# A minibinder for 5-formyltetrahydrofolate cyclo-ligase

The target is 5-formyltetrahydrofolate cyclo-ligase from Pseudomonadota: MDKKSERARVLKERNALSTAKRGELNHALCSFLSDFLDSVKVQTIGAFLPIGSEPDISEVLKNWLRAGAARQVFLPVTEGKTMRFAFWDPAKPLKIGRFSVPEPTSDLFSEPPLLLVPCVALNKQGYRLGYGAGYYDRYLAACAEKPFTVGICFSEFCGLDFEAQTFDAKLNAVISDSGFSRF

The starting design is a 66-residue minibinder: MLRATFFSFKRVKEDGKEVYRFEIIFEDKATGEEFKFILSIDAGEYAEEARELFKYLYRLLEPFRQ

Predicted complex (target, then binder):
């Protein structure tokens, strides 16, 4: 399958999900993610806040932060072709960055040991299909110490047949509305 | 020696019933042979126990230490 065609198809289908169906899938996904985060030992994670029709994990992140005083969440900030992860204080406003993506205003940056990675789709081998700008692929390629990566994606867009290219990021695991898989 | 090379925890339908299905693949490093462990737990009556088992197994198999 051609990556451009799959991206377009998935985005169309994901955008067309009814409010009720999206709520059902999002609730199931967040339940699995919450259980996963209860299992991890790290105190610092990189995550995302949803844009468009992405799964909305924001309440899971807030609950995880409230459950441990030492816990920190970092969110992506872009500058040119570079992406970094900046500290997120949920009590503070976000600024609107490139592509209308909300970004924290903090100047505290980190390379989190665990990343929750938004995915348009995933293939059967764990390769991520993103929006086409390559920010996560470049970030992961540049890391001296690779984080543990968990794709966040609705299950109907997991396990697809598209072929990965040389620089596409392979993720360590996926959490979807159907569960958890470690590749 | 056996090492875990795959782990999943999913909610699926089996024979019309909702179950939590655990799947672990072990590889014998000496021979390259694979062994698959599959456990299905009723997602209604034993849902809480299945979710606790997932947390235990994740920690035991800790992907970050593999």

The site on the target combines a helix, carrying Phe32, Asp35, Phe36, Asp38 and Ser39, with a strand and its flanking residues from Ser178 to Phe183. Target Val40 and Phe148 lie nearby. The binder's first strand pairs with the target strand through backbone hydrogen bonds, while its helix meets both the aromatic and the acidic side chains.

Every structure and binding outcome here comes from computational prediction, and none has been measured. Each variant is made from the best design so far and compared with it.

## The first strand and the middle of the helix

T5K+F9Y changes the binder's first strand. Thr5 grazes target Phe183, while Phe9 rests on target Phe32 and shares a backbone hydrogen bond with Phe180. Is this variant predicted to bind more strongly?

No, predicted binding is comparable, and the starting design stays. Lys5 only brushes target Arg182 and Phe183, and Tyr9 keeps both contacts of Phe9. The site seems to accept the added hydroxyl without making use of it.

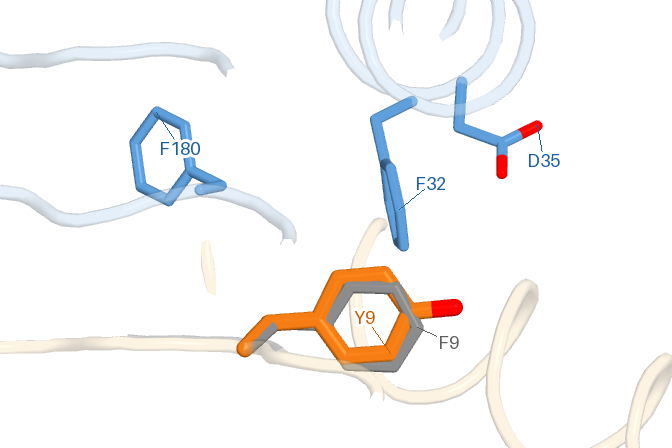
F9Y is shown with the old side chain in gray, the new one in orange, and target Phe32, Asp35 and Phe180 in blue. Here and below, any dashes link polar atoms that lie close in one sampled model; the text counts only contacts that most of the models share.

F54K+Y58F alters two rings on the binder's helix. Phe54 lies against target Asp35, Phe36 and Phe180, and Tyr58 against target Phe36, Ser39, Val40 and Phe180. What does the pair do to predicted affinity?

It lowers it sharply in the model. Lys54 forms a salt bridge with target Asp35 but gives up the aromatic packing, and the salt bridges of binder Arg51 to Asp35 and binder Lys55 to Asp38 disappear. Phe58 keeps much of the tyrosine's packing, so replacing the ring at 54 with a charge is the likelier cause.

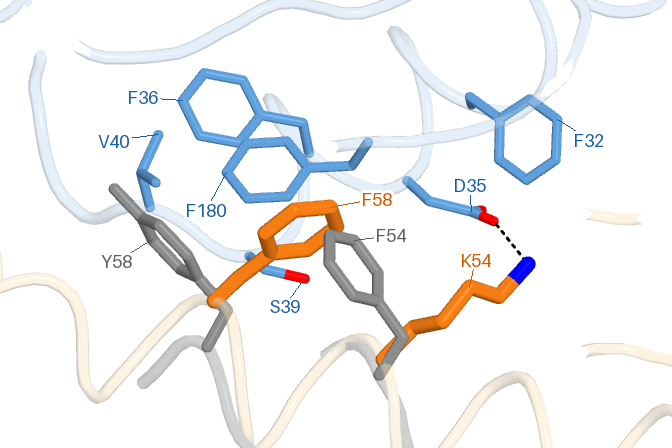
F54K and Y58F are shown among target Phe32, Asp35, Phe36, Ser39, Val40 and Phe180.

F54T+Q66A replaces the same Phe54 along with Gln66, a binder loop residue with no lasting target contact. Does the model show a gain in affinity?

No, computed affinity falls a long way. Neither new residue holds a contact with the target, and binder Tyr20, Lys55 and Arg59 lose interactions too. Threonine is probably too short to reach target Phe36 and Phe180.

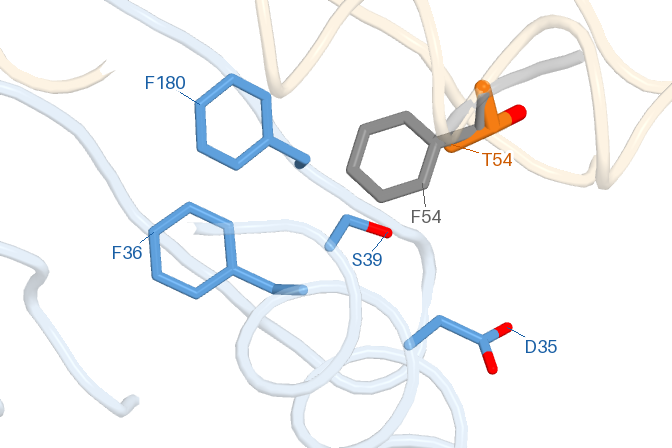
F54T is shown beside target Asp35, Phe36, Ser39 and Phe180.

## The helix flanks and the strand pairing

R51Y+F64V changes both flanks of the binder's helix. Arg51 leans on target Asp35 and forms a salt bridge with it, while Phe64 touches target Leu114 and Phe148. Is binding expected to suffer?

It is, and the predicted loss is large. Tyr51 contacts target Phe32 and Asp35 but has no charge to pair with the acid. Val64 only skims target Val40, Val42 and Phe148. The missing salt bridge is a plausible cause, though the two mutations are not tested apart.

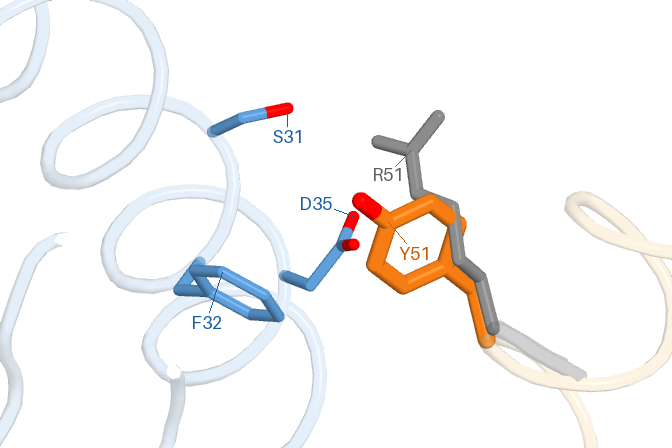
R51Y is shown near target Ser31, Phe32 and Asp35.

F9L+R51Y again replaces the arginine paired with target Asp35, and swaps the strand ring on target Phe32 for leucine. Can I make this variant and expect to keep binding?

No, binding is predicted to drop steeply. The model cannot place the binder reliably, so there are no new contacts to read. R51Y is shared with the previous variant, which casts suspicion on it without clearing F9L.

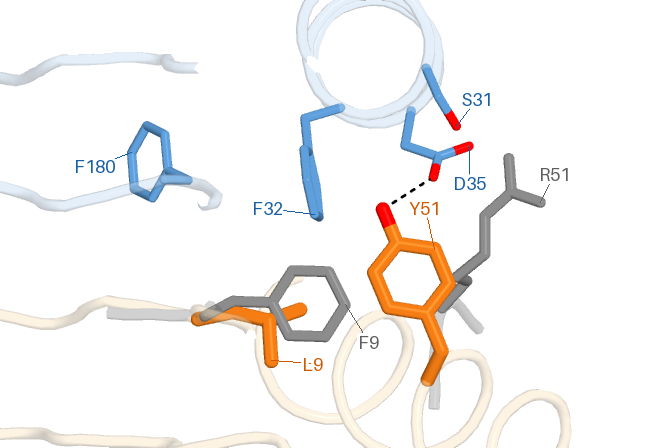
F9L and R51Y are shown with target Ser31, Phe32, Asp35 and Phe180.

R11H+K55Y replaces strand residue Arg11, whose backbone bonds to target Ser178, and helix residue Lys55, which forms salt bridges with target Asp35 and Asp38. Does it strengthen or weaken the modelled complex?

It greatly weakens the modelled complex, again leaving no trustworthy arrangement. Histidine can in principle make the same backbone bond, so removing a positive charge opposite two acids seems the more likely problem.

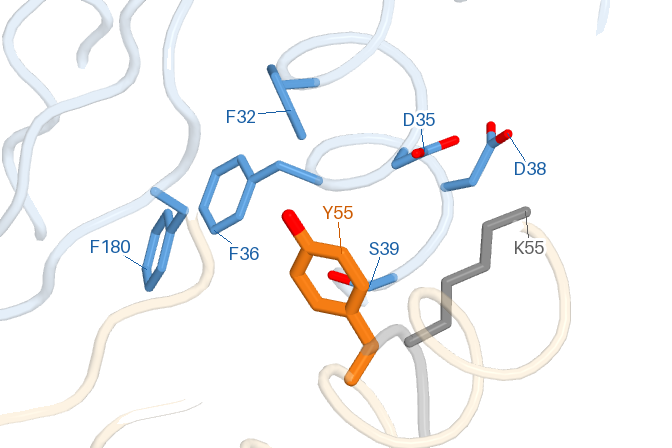
K55Y is shown with target Phe32, Asp35, Phe36, Asp38, Ser39 and Phe180.

R51N+P63W changes the binder's helix at Arg51, the partner of target Asp35, and at Pro63, which sits against target Phe148. Is this variant predicted to bind more strongly?

No, it is predicted to bind much more weakly. Asn51 still touches target Asp35 but makes no salt bridge, and Trp63 finds no stable contact despite its size. Either loss could contribute.

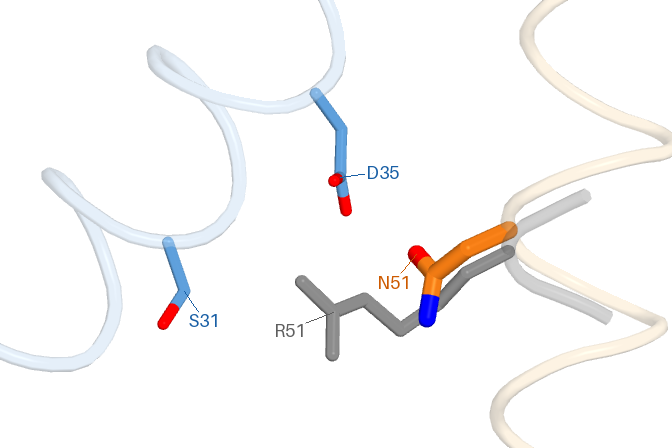
R51N is shown next to target Ser31 and Asp35.

F9V+F64L replaces two binder rings with aliphatic side chains: Phe9 on target Phe32, and Phe64 on target Leu114 and Phe148. What does this do to predicted affinity?

It raises predicted affinity, and this variant becomes the best design so far, with both mutations carried forward. Val9 keeps the backbone bond to target Phe180 but leaves Phe32, Leu64 has no persistent target contact, and binder Tyr58 gains packing on target Phe148. Valine's preference for strands may help, but the contacts do not readily explain the gain.

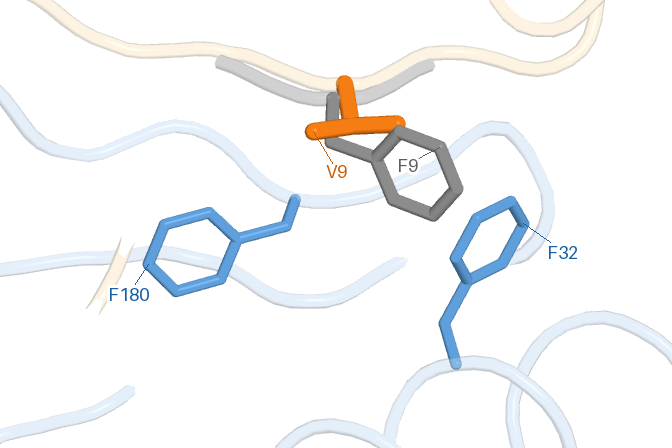
F9V is shown beside target Phe32 and Phe180.

## The charged side of the helix

K55R+R59Y changes two basic residues on the binder's helix. Lys55 now touches target Asp35 and Ser39 and pairs with Asp38. Arg59 lies against target Ser39 and hydrogen bonds to the backbone of Asp38 and Ser39. Does the model show a gain in affinity?

No, modelled affinity is much reduced. Arg55 pairs with target Asp35 instead of Asp38, and Tyr59 rests on target Lys41 without the backbone bonds. Together they probably loosen the hold on the end of the target helix.

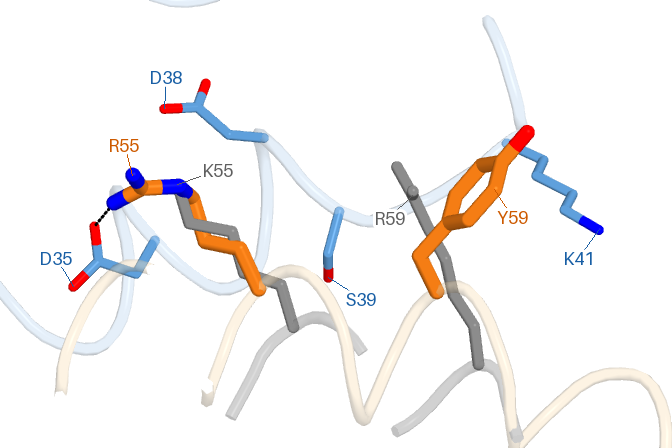
K55R and R59Y are shown with target Asp35, Asp38, Ser39 and Lys41.

V9T+R51L alters strand residue Val9, bonded through its backbone to target Phe180, and helix residue Arg51, still paired with target Asp35. Does it damage predicted binding?

It does, severely, and the prediction settles on no dependable placement. Threonine resembles valine in shape, whereas leucine cannot form a salt bridge, so position 51 is the stronger suspect.

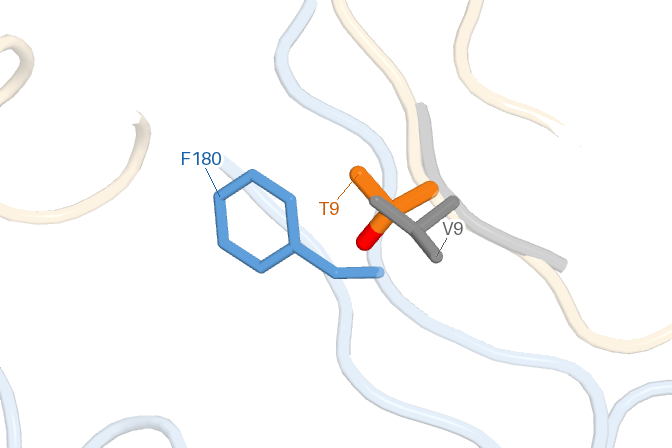
V9T is shown next to target Phe180.

R51K+K55E keeps a positive charge at binder position 51, opposite target Asp35, and reverses the charge of Lys55, the partner of target Asp38. Can I make it and expect binding to hold?

No, expected binding falls heavily. Lys51 forms salt bridges with both target acids, while Glu55 touches only target Ser39. A carboxylate is probably unwelcome beside this acidic patch, although a cost from R51K cannot be excluded.

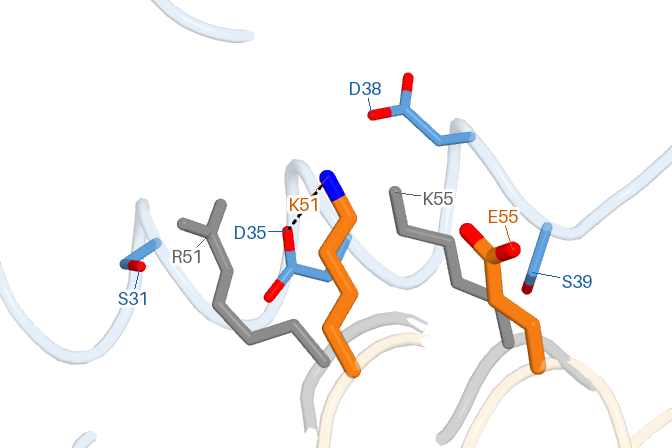
R51K and K55E are shown with target Ser31, Asp35, Asp38 and Ser39.

## The helix face and the neighboring strands and loop

Y20R+F54M replaces Tyr20, which reaches target Phe32 from the binder's second strand, and Phe54, which lies on target Asp35, Phe36 and Phe180. Does it strengthen or weaken the predicted complex?

The predicted complex is far weaker. Arg20 hardly reaches target Phe32, and Met54 contacts target Phe32 and Asp35 while missing Phe36 and Phe180. Hydrophobic character alone may not be enough at 54, though losing the ring at 20 could also matter.

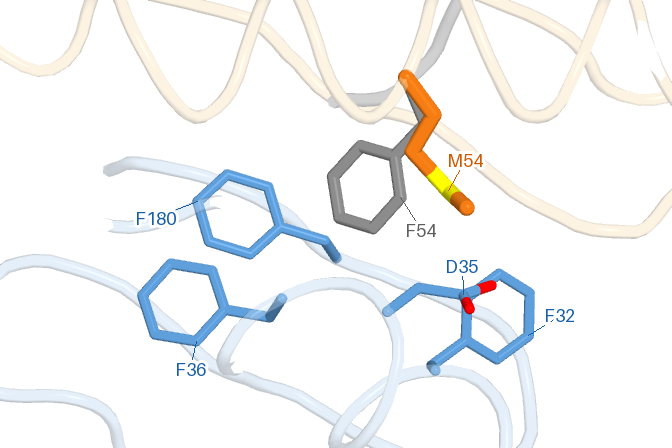
F54M is shown among target Phe32, Asp35, Phe36 and Phe180.

F6D+F54Y puts an acid at strand residue Phe6, which just brushes target Arg182, and adds a hydroxyl to the binder ring lying on target Phe36 and Phe180. Is this variant predicted to bind more strongly?

No, computed binding is far weaker. Asp6 contacts target Arg182, while Tyr54 moves onto target Phe32 and hydrogen bonds to Asp35. The binder shifts, and its Phe7 loses the backbone bond to target Arg182. The hydroxyl may draw the ring out of its nonpolar seat, or Asp6 may disturb the strand pairing.

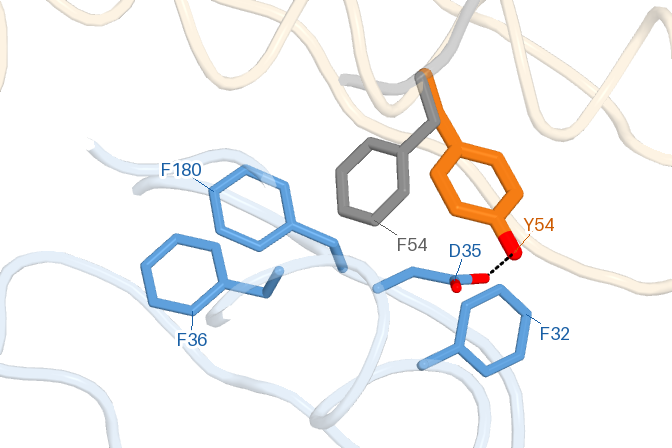
F54Y is shown with target Phe32, Asp35, Phe36 and Phe180.

Y20F+R59L removes the hydroxyl of binder Tyr20, which touches target Phe32, and replaces the arginine bonded to the backbone of target Asp38 and Ser39. Does it bring a computed gain in affinity?

No, it brings a large computed loss. Phe20 stays on target Phe32, but Leu59 contacts target Lys41, and its side chain cannot donate hydrogen bonds. Those lost bonds are a likely cause, though binder Arg65 also leaves target Arg182 and Phe183.

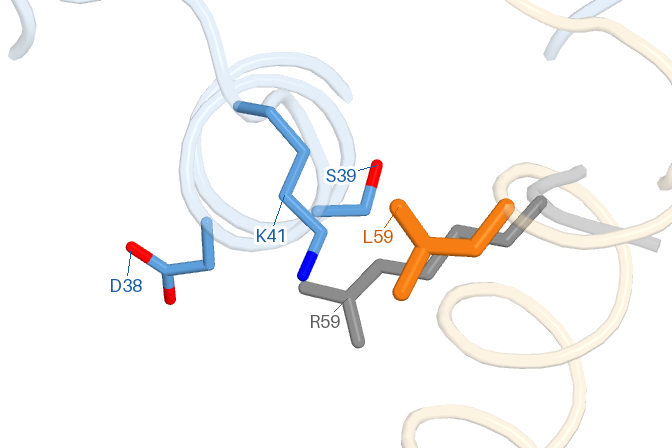
R59L is shown near target Asp38, Ser39 and Lys41.

V9A+K55R trims the strand residue bonded to target Phe180 and exchanges the lysine paired with target Asp38 for arginine. Is binding expected to suffer?

It is predicted to suffer badly. Ala9 keeps the backbone bond, Arg55 again pairs with target Asp35 in place of Asp38, and binder Tyr58 loses target Phe148. Which acid the charge reaches may matter, and alanine's weaker preference for strands could add to the cost.

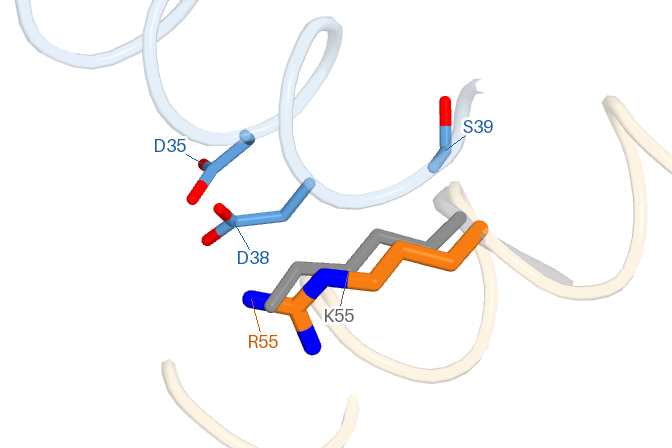
K55R is shown beside target Asp35, Asp38 and Ser39.

F54L+R59L puts leucines on the binder's helix in place of the ring on target Phe36 and Phe180 and the arginine bonded to target Asp38 and Ser39. Can I make it and expect to keep binding?

No, predicted binding drops far below that of the best design so far. Leu54 only grazes target Phe32, and Leu59 scarcely meets target Ser39 and Lys41. Leucine apparently replaces neither the broad ring nor the long hydrogen bond donor.

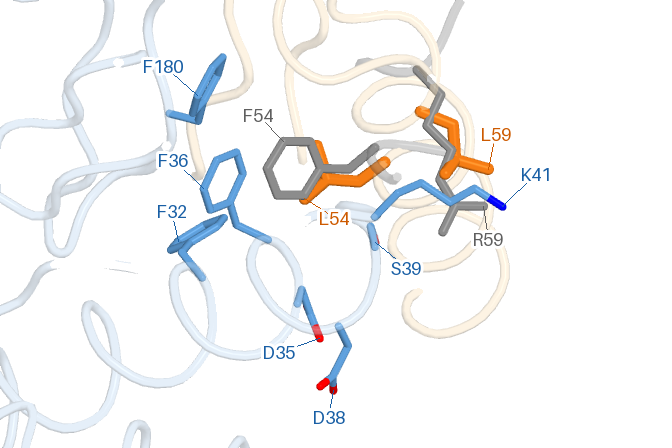
F54L and R59L are shown with target Phe32, Asp35, Phe36, Asp38, Ser39, Lys41 and Phe180.

V9Y+R65Y changes Val9, with its backbone bond to target Phe180, and binder loop residue Arg65. That arginine bonds to the backbone of target Phe183 and lies against Arg182, a target residue of the same charge. Does the pair strengthen or weaken the modelled complex?

It strengthens the modelled complex, and both mutations are kept. Tyr9 retains the backbone bond and restores packing on target Phe32. Tyr65 rests on target Arg182 and bonds to its backbone, while binder Phe6 gains contact with target Ser181 and Phe183. Relief of charge repulsion and the added packing may both contribute, but neither mutation is tested alone.

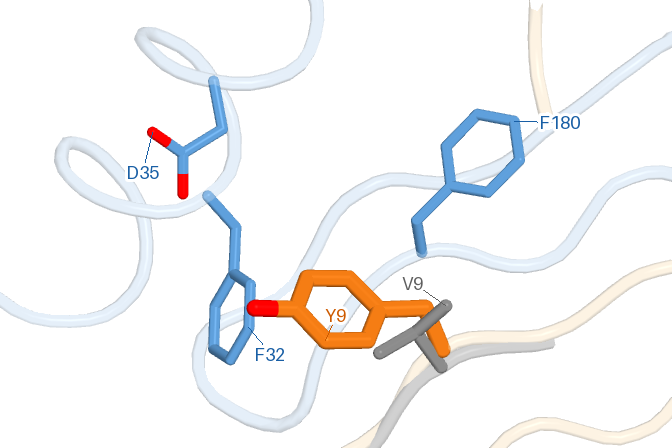
V9Y is shown beside target Phe32, Asp35 and Phe180.

## The whole interface

The best design overall carries F9Y+F64L+R65Y relative to the start and is predicted to bind far better than it, with a confidently modelled interface: MLRATFFSYKRVKEDGKEVYRFEIIFEDKATGEEFKFILSIDAGEYAEEARELFKYLYRLLEPLYQ

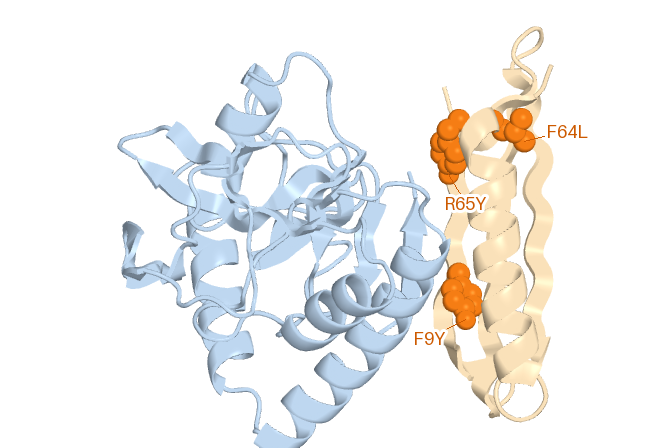
The final complex is shown with the target in pale blue, the binder in pale orange and the side chains that differ from the start as orange spheres.

What does this target want from a binder? Because the mutations come in pairs, the preferences at single positions are inferences. The predictions favor a strand whose positions 7, 9 and 11 pair through the backbone with target Arg182, Phe180 and Ser178. Position 9 accepts phenylalanine, tyrosine or valine, and a ring there joins binder Tyr20 on target Phe32.

On the binder's helix, they favor Phe54 and Tyr58 against target Phe36 and Phe180, bordered by Arg51 for target Asp35, Lys55 for target Asp38, and Arg59 for the target backbone at Ser39. Binder position 64 does not appear to need a ring, and a neutral tyrosine at 65 seems to suit target Arg182.

The predictions argue against removing the positive charge at binder position 51, placing an acid at 55, or giving up the hydrogen bond donor at 59. Even conservative swaps deserve caution, since every variant that replaces binder Phe54 or Lys55, including those with F54Y or K55R, is predicted to bind far more weakly.